Mutations in a minibinder against an archaeal phosphoribosyltransferase domain

The binder covers a patch where a helix lies beside β-strands in the target, a phosphoribosyltransferase domain-containing protein from an archaeon. The helix presents methionine and leucine side chains, the strands offer aromatic and polar groups, and charged loops border both. All structures and outcomes described here come from a model that predicts structures, and none has been tested experimentally.

Target sequence: MSSVTHIDLNIKRINRLNYPGERKFMIVHSLDGILEPIRPEKLRYVMQELMSEVKQQHGIQQGDYILGLDSGGIVPGVTASLITKLPLYIAYKAELEIENKLNFYEPGSANPNVFVYNLPIQGRAIIIDDEIRTGRTIENCIMSFEMLEKDINSIVVPVESTKFNARKKVEELGYNLFSYGLHDF

Starting binder, 65 residues: MREYAKILGLPEGISPPRLALVKTAVNPNVSRETFAKFLRKSGFSEEQIEKILEKWDELVKEKEQ

Predicted structure:
Amino acid sequence: MSSVTHIDLNIKRINRLNYPGERKFMIVHSLDGILEPIRPEKLRYVMQELMSEVKQQHGIQQGDYILGLDSGGIVPGVTASLITKLPLYIAYKAELEIENKLNFYEPGSANPNVFVYNLPIQGRAIIIDDEIRTGRTIENCIMSFEMLEKDINSIVVPVESTKFNARKKVEELGYNLFSYGLHDF
Amino acid sequence: MREYAKILGLPEGISPPRLALVKTAVNPNVSRETFAKFLRKSGFSEEQIEKILEKWDELVKEKEQ
Repeated sequence: MSSVTHIDLNIKRINRLNYPGERKFMIVHSLDGILEPIRPEKLRYVMQELMSEVKQQHGIQQGDYILGLDSGGIVPGVTASLITKLPLYIAYKAELEIENKLNFYEPGSANPNVFVYNLPIQGRAIIIDDEIRTGRTIENCIMSFEMLEKDINSIVVPVESTKFNARKKVEELGYNLFSYGLHDF
Repeated sequence: MREYAKILGLPEGISPPRLALVKTAVNPNVSRETFAKFLRKSGFSEEQIEKILEKWDELVKEKEQ
């Protein structure tokens, strides 16, 4: 029996309660542990498919690294790092007294400033978040990478909204977006 | 934490995404031309950019020490 059946990520929009940020909802899915526990076999399968596509289309080479974005990108980022054996960096919403930092803004978040510390001088980032909707967070991250003249291999997000043409925005900036589950909200 | 936007003399109405880029740019490994280019894309006039760059030069020199 063929195992090529696309896995449903059970993507929903759920309203936030008592949230001070402007984005009053969350996109929830099978890889975030909110409506149901994350199933290890599902997480591994989805991330293996995504990282295989990255390898096939752009290659993965010495000096590449994973950057997982706080918070939704951490779980898929760790998973991708284990699969590829690439080192993992995590972008945090904590501002620390460290000189070598990259900062970008996550619109609509209650805690919108995101920081990455001590990125390598050379190599290409595989930037991972769990979802993309408007593309503005990823666009801001890309602009900060370009400020520091750091290379990006690709953008990997298991969940993609088609509503705002985020894919087109990423491609117009010159980068590739890899995703698994689509929705239109 | 250093308030780089204030030290660079940026207007008070500068958007948060631009502030994040400015904070990233206070780094010895960023070229003067790269920072100027992003300031232009952010809508600053050439006069504003020159004033910001003069202060940026001082900040980067401090960090190299």

The binder's second helix makes most of the initial contacts, running from target Y105 past N103 to M147 and L148. Its third helix also meets M147. Each trial mutates the running best, which at first is the starting design.

1. N27D puts a negative charge on a residue of the binder's second helix that rests against target L148. The variant scores below the running best. The model cannot place it reliably on the target, so the cause is uncertain, though a carboxylate may be costly beside a leucine.

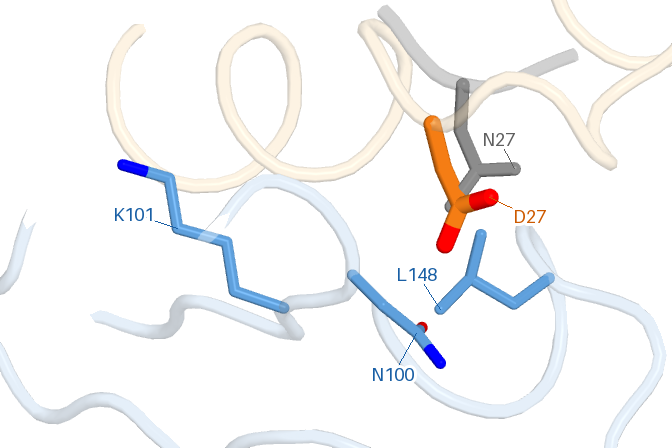
Binder mutation N27D near target N100, K101 and L148, with the old side chain gray, the new one orange and target residues blue. The close-ups each come from a single predicted structure, whose polar contacts are dashed; only those that persist from model to model count as bonds in the text.

2. A25Q lengthens an alanine in the same helix that touches target M147. This is predicted to impair binding, and no dependable binding mode emerges. A long polar side chain plausibly fits poorly where a methyl group met the methionine.

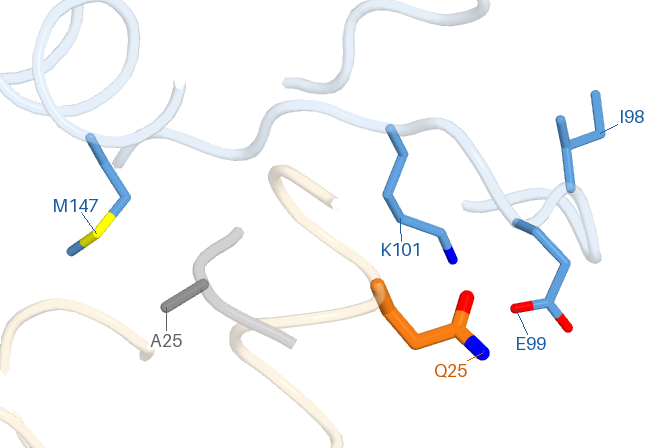
A25Q, laid onto the earlier design's pose, with target I98, E99, K101 and M147.

3. T24S removes a methyl group from a binder residue that hydrogen-bonds to the backbone of target N103 and lies against M147 and L148. The serine variant scores below the running best, and its placement is uncertain. Since serine keeps the hydroxyl, the methyl group probably matters, either for packing or for orienting the hydrogen bond.

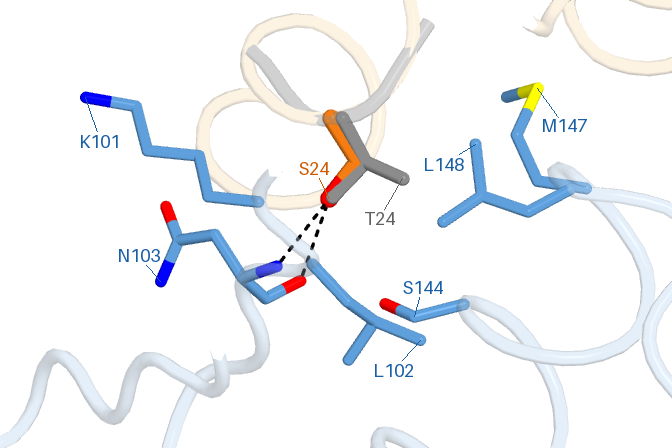
T24S with target L102, N103, M147 and L148.

4. A20N introduces an amide where the binder's alanine sits against target N103 and F104. The mutation is predicted to impair binding and leaves the model unsure of the complex. The helix may approach the strand too closely here to admit a larger, polar group.

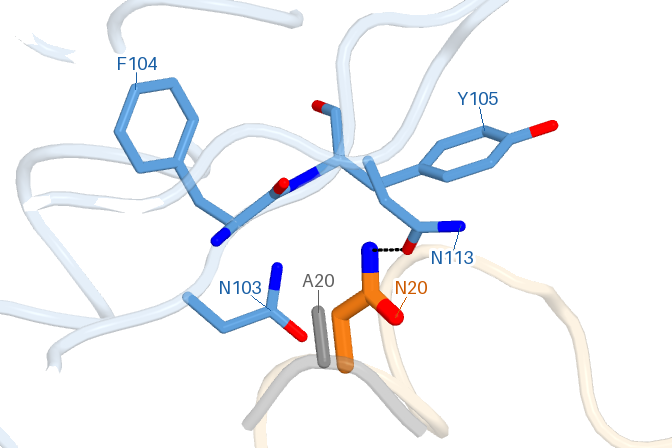
A20N beside target N103, F104, Y105 and N113.

5. F38W enlarges an aromatic residue of the binder's third helix that contacts target M147. The variant scores level with the running best and is not retained. Tryptophan keeps the contact, suggesting that either ring can cover the methionine and that extra size adds little.

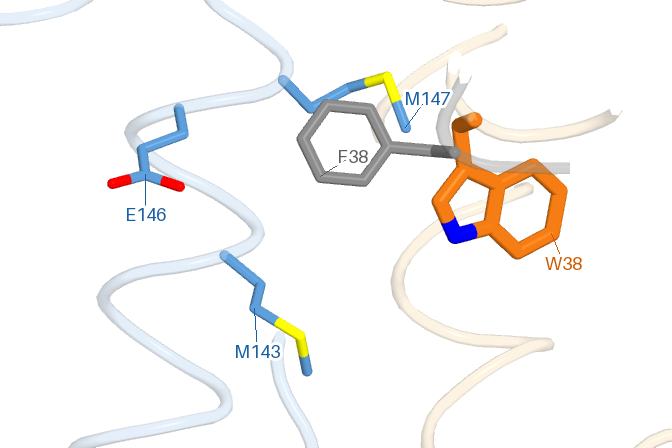
F38W with target M143, E146 and M147.

6. K23R replaces a lysine in the binder's second helix that forms a salt bridge with target E95 and touches N103. The variant scores above the starting design and becomes the running best. Arginine hydrogen-bonds to target N103 and N113 in place of the salt bridge. Its guanidinium group, with several hydrogen-bond donors, appears well suited to this polar patch.

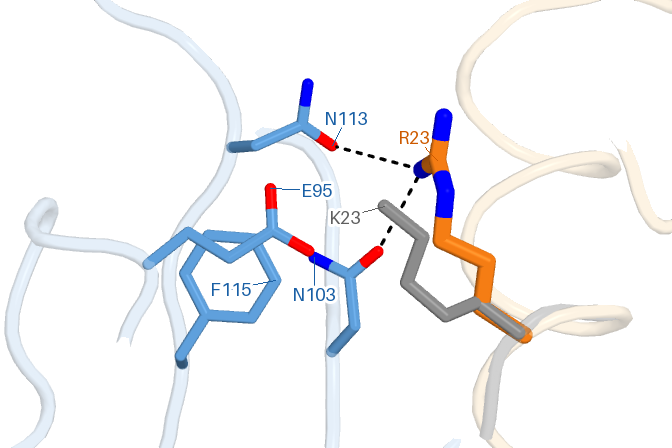
K23R among target E95, N103, N113 and F115.

7. P16S and R23I are made together, replacing a binder proline that contacts target Y105 and the arginine bonded to N103 and N113. The pair is predicted to impair binding severely, and no reliable pose is found. Isoleucine cannot make the arginine's hydrogen bonds, and serine offers the tyrosine less nonpolar surface, but the two effects cannot be separated.

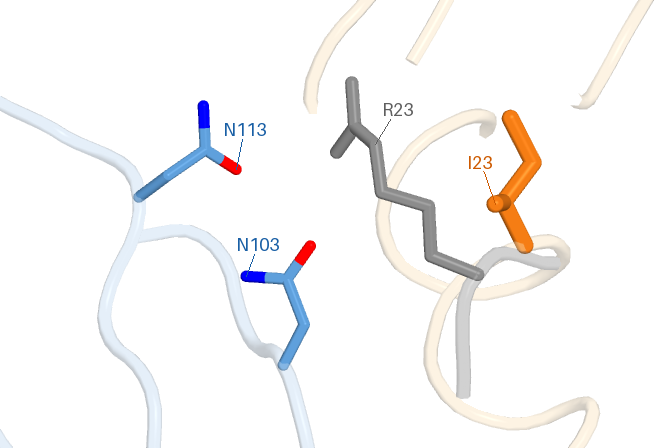
R23I, laid onto the earlier design's pose, with target N103 and N113.

8. I52T alters a residue of the binder's fourth helix that has no persistent contact with the target. Predicted binding is essentially unchanged, and the running best stays as it is. The threonine also lies clear of the target, which probably explains the indifference.

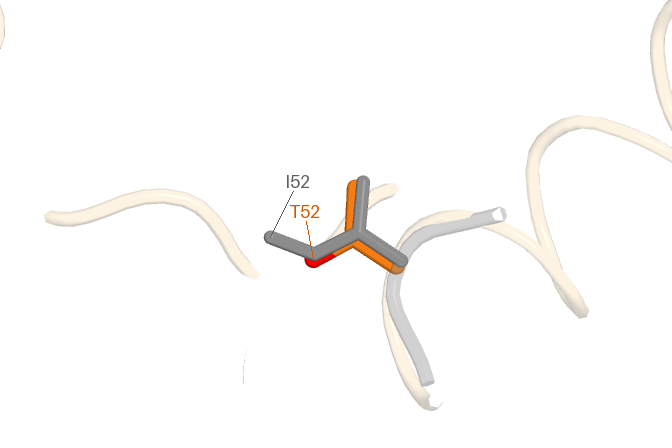
I52T, with no target residue close enough to be drawn.

9. P17M and A25L lengthen two side chains in the binder's second helix, which touch target Y105 and M147, respectively. The double mutant scores far below the running best and cannot be docked with confidence. Both replacements are hydrophobic, so poor fit is a likelier cause than polarity, although this trial cannot assign it to either site.

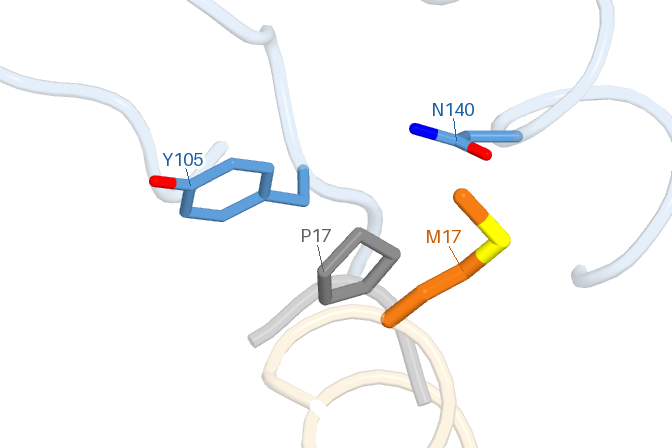
P17M, laid onto the earlier design's pose, near target Y105 and N140.

10. P17L changes only the binder proline at position 17, which lies against target Y105. A large impairment of binding is predicted, again without a trustworthy pose. Proline rings stack well on aromatic side chains and are favorable at the start of a helix, and leucine may fail in either role. The loss of this proline could therefore be enough to account for trial 9.

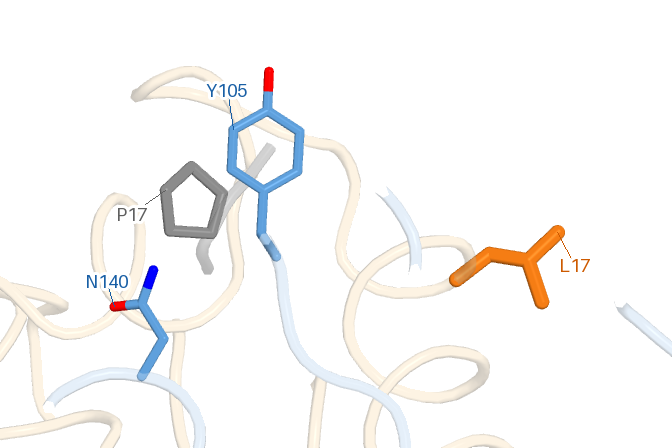
P17L, laid onto the earlier design's pose, near target Y105 and N140.

11. M1L changes the binder's first residue, which touches target E95, while F35I replaces a third-helix ring on M147. Together they score below the running best. L1 only grazes target N113, and I35 has no steady contact. Binder V30 and T34 also leave M147, and L21 leaves S144. New polar links, from binder R23 to E95 and from N27 to N100 and K101, evidently do not compensate. Reduced cover of M147 is a plausible cause, but neither mutation is tested alone.

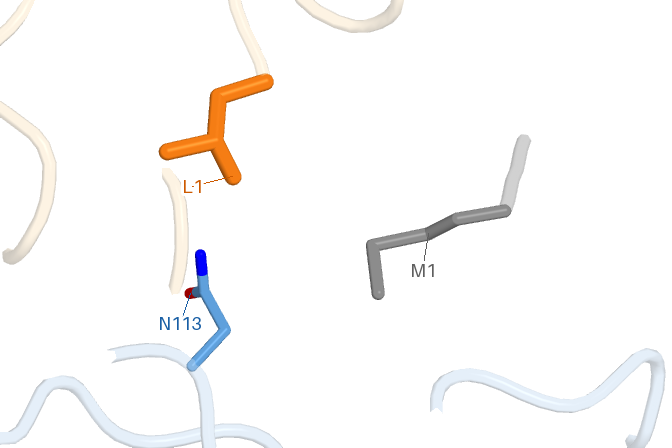
M1L near target N113, with the old binder laid onto the new pose.

12. V30A shortens a residue in the loop after the binder's second helix, where valine contacts target M147 and L148. The mutation is predicted to improve binding and is carried forward with K23R. Alanine itself merely brushes L148, but binder T24 now reaches S144, and N27 hydrogen-bonds to N100 and the backbone of K101. The smaller side chain may allow its neighbors to settle better against the target.

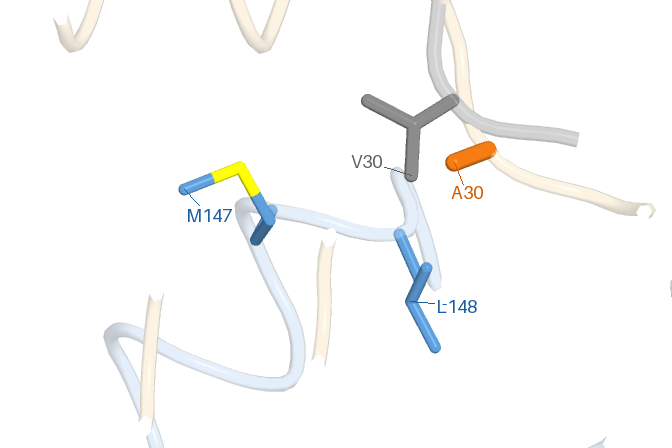
V30A beside target M147 and L148.

13. A20G and L21F alter adjacent binder residues: the alanine against target N103 and F104, and the leucine against M143, S144 and M147. This variant scores far below the running best, with no well-defined complex. Glycine removes a methyl contact and tends to destabilize helices, while phenylalanine may crowd the target helix. Either or both could be responsible.

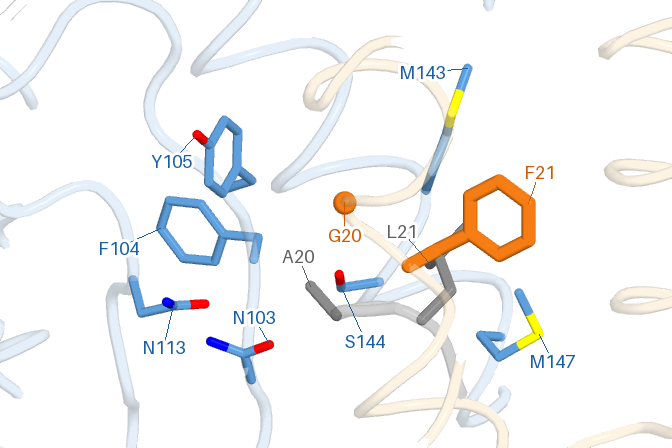
L21F and A20G with target N103, F104, M143, S144 and M147.

14. N27D is now made in the design carrying K23R and V30A, where the asparagine hydrogen-bonds to target N100 and the K101 backbone and touches L148. As in trial 1, it is predicted to impair binding. Aspartate keeps only the L148 contact, and binder T34 loses its hydrogen bond to E149, although S31 gains a backbone bond with M147. The likely cost is the loss of the amide's hydrogen bonds, leaving a charge with no partner.

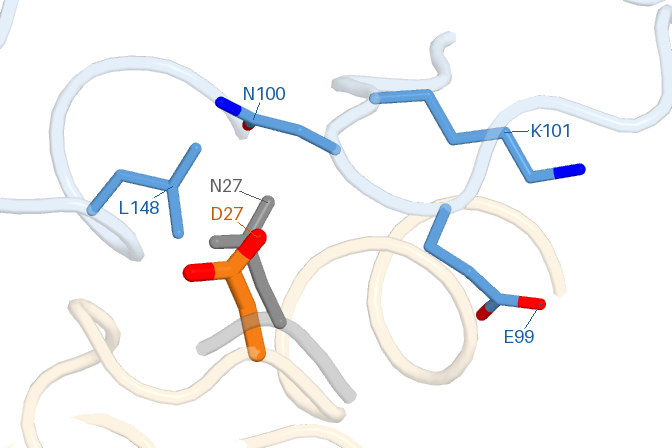
N27D with target E99, N100, K101 and L148.

15. N27D is combined with P28Y, so the same asparagine is replaced along with a binder proline that scarcely reaches target E99. The pair scores above the running best, and both mutations are kept. Y28 lies against target N100, K101, L102, L148 and K150 and hydrogen-bonds to the backbone of L119, while D27 forms a salt bridge with K101. Binder A30 now meets M147, T24 leaves S144, and R23 exchanges its N103 and N113 contacts for a salt bridge with E95. Because N27D alone scores below the same parent, the tyrosine appears to drive the gain, probably by filling a groove and anchoring its hydroxyl there. Whether the aspartate helps in this setting is unknown, as P28Y is not tried alone.

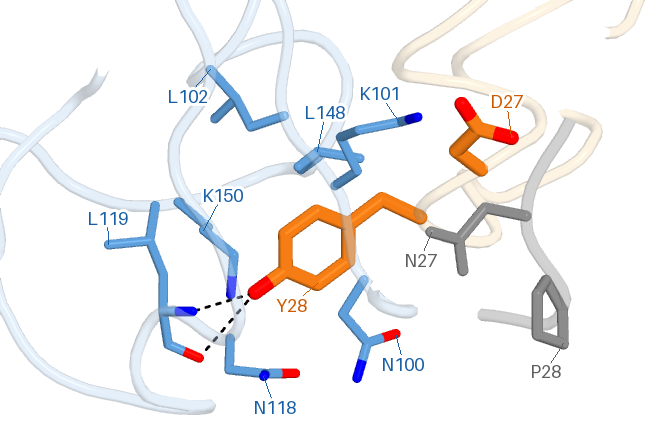
P28Y and N27D with target N100, K101, L102, L119, L148 and K150, the old binder laid onto the new pose.

16. A30V restores the original valine in the binder's loop, where alanine now contacts target M147. The reversion is predicted to impair binding and is discarded. Valine makes only a glancing contact with L148. The salt bridge from binder D27 to K101 disappears, as do hydrogen bonds from Y28 to L119 and from S31 to E149, although Y28 gains one to the N100 backbone and L21 reaches M147. As trial 12 suggests, bulk here seems to hold neighboring residues away from their best positions.

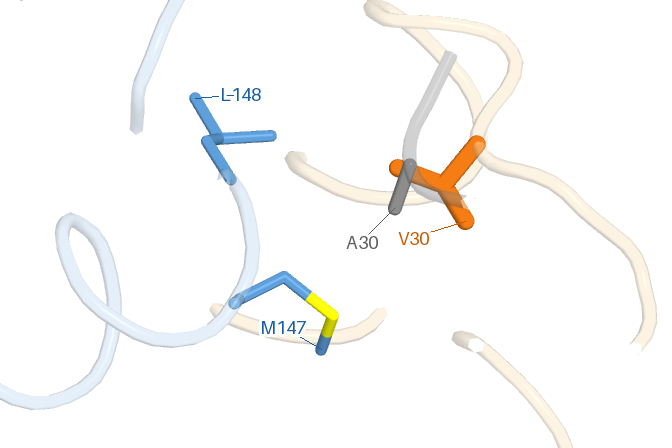
A30V beside target M147 and L148.

17. L21Y puts a phenolic ring in place of the binder leucine that rests on target M143 and S144. The result scores far below the running best, and the model finds no convincing placement. Together with the phenylalanine variant of trial 13, this suggests that the site accommodates leucine but lacks room for an aromatic ring.

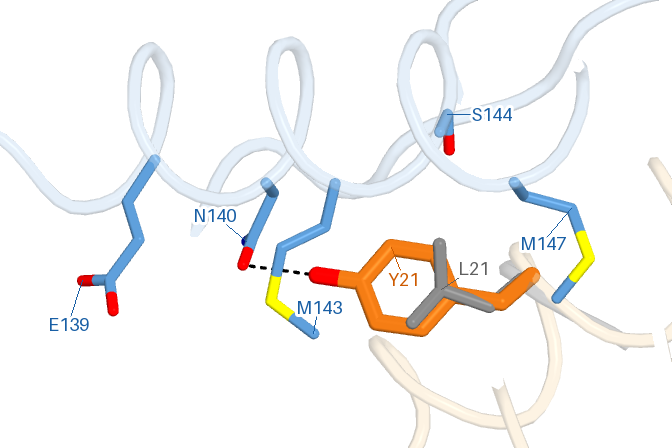
L21Y with target N140, M143, S144 and M147.

18. F38N replaces the binder's ring on target M147 with a small amide. Predicted binding is greatly impaired. Asparagine still touches M147, binder L21 trades its S144 contact for M147, and K41 gains a salt bridge with E146, so the contacts alone do not explain so large a loss. Since tryptophan is tolerated, a broad nonpolar surface is probably needed, to bury the methionine or to support the binder's own core.

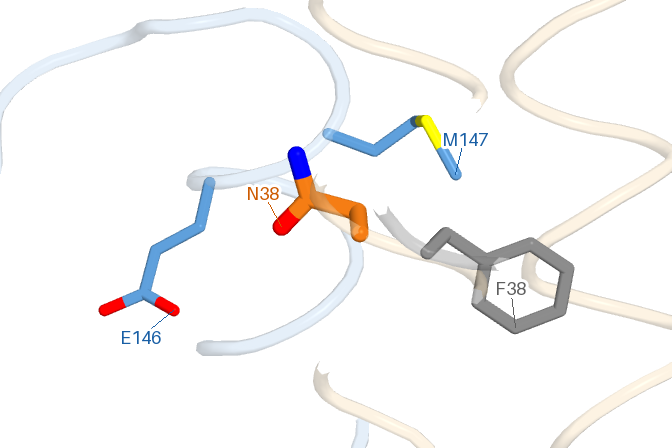
F38N with target E146 and M147.

The best design overall is that of trial 15, which carries K23R, N27D, P28Y and V30A. It scores far above the starting design, and its interface is predicted with confidence.

Final binder: MREYAKILGLPEGISPPRLALVRTAVDYNASRETFAKFLRKSGFSEEQIEKILEKWDELVKEKEQ

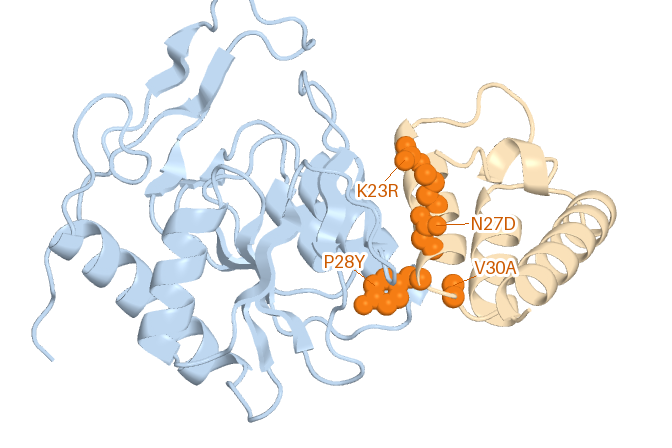
The final complex, with the target pale blue, the binder pale orange and side chains that differ from the start shown as orange spheres.

The predictions favor a binder that surrounds target M147 with nonpolar groups, using alanines at binder positions 25 and 30, threonine at 34 and aromatic rings at 35 and 38. Along the second helix they favor compact side chains: proline at 17 against target Y105, alanine at 20 against N103 and F104, leucine at 21 against M143 and S144, and threonine at 24 bonded to the N103 backbone. Proline 16 also meets Y105, though its contribution, like that of F35, is not isolated.

At the margins, the model prefers arginine at binder position 23, within reach of target E95, N103 and N113, and tyrosine at 28, extending past L102 and L148 to the L119 backbone. Aspartate at 27 pairs with target K101 only in the company of that tyrosine and is otherwise unfavorable. The changes to avoid, on these predictions, are longer side chains at 17, 20 and 25, aromatic rings at 21, serine at 24, valine at 30 and a small polar residue at 38.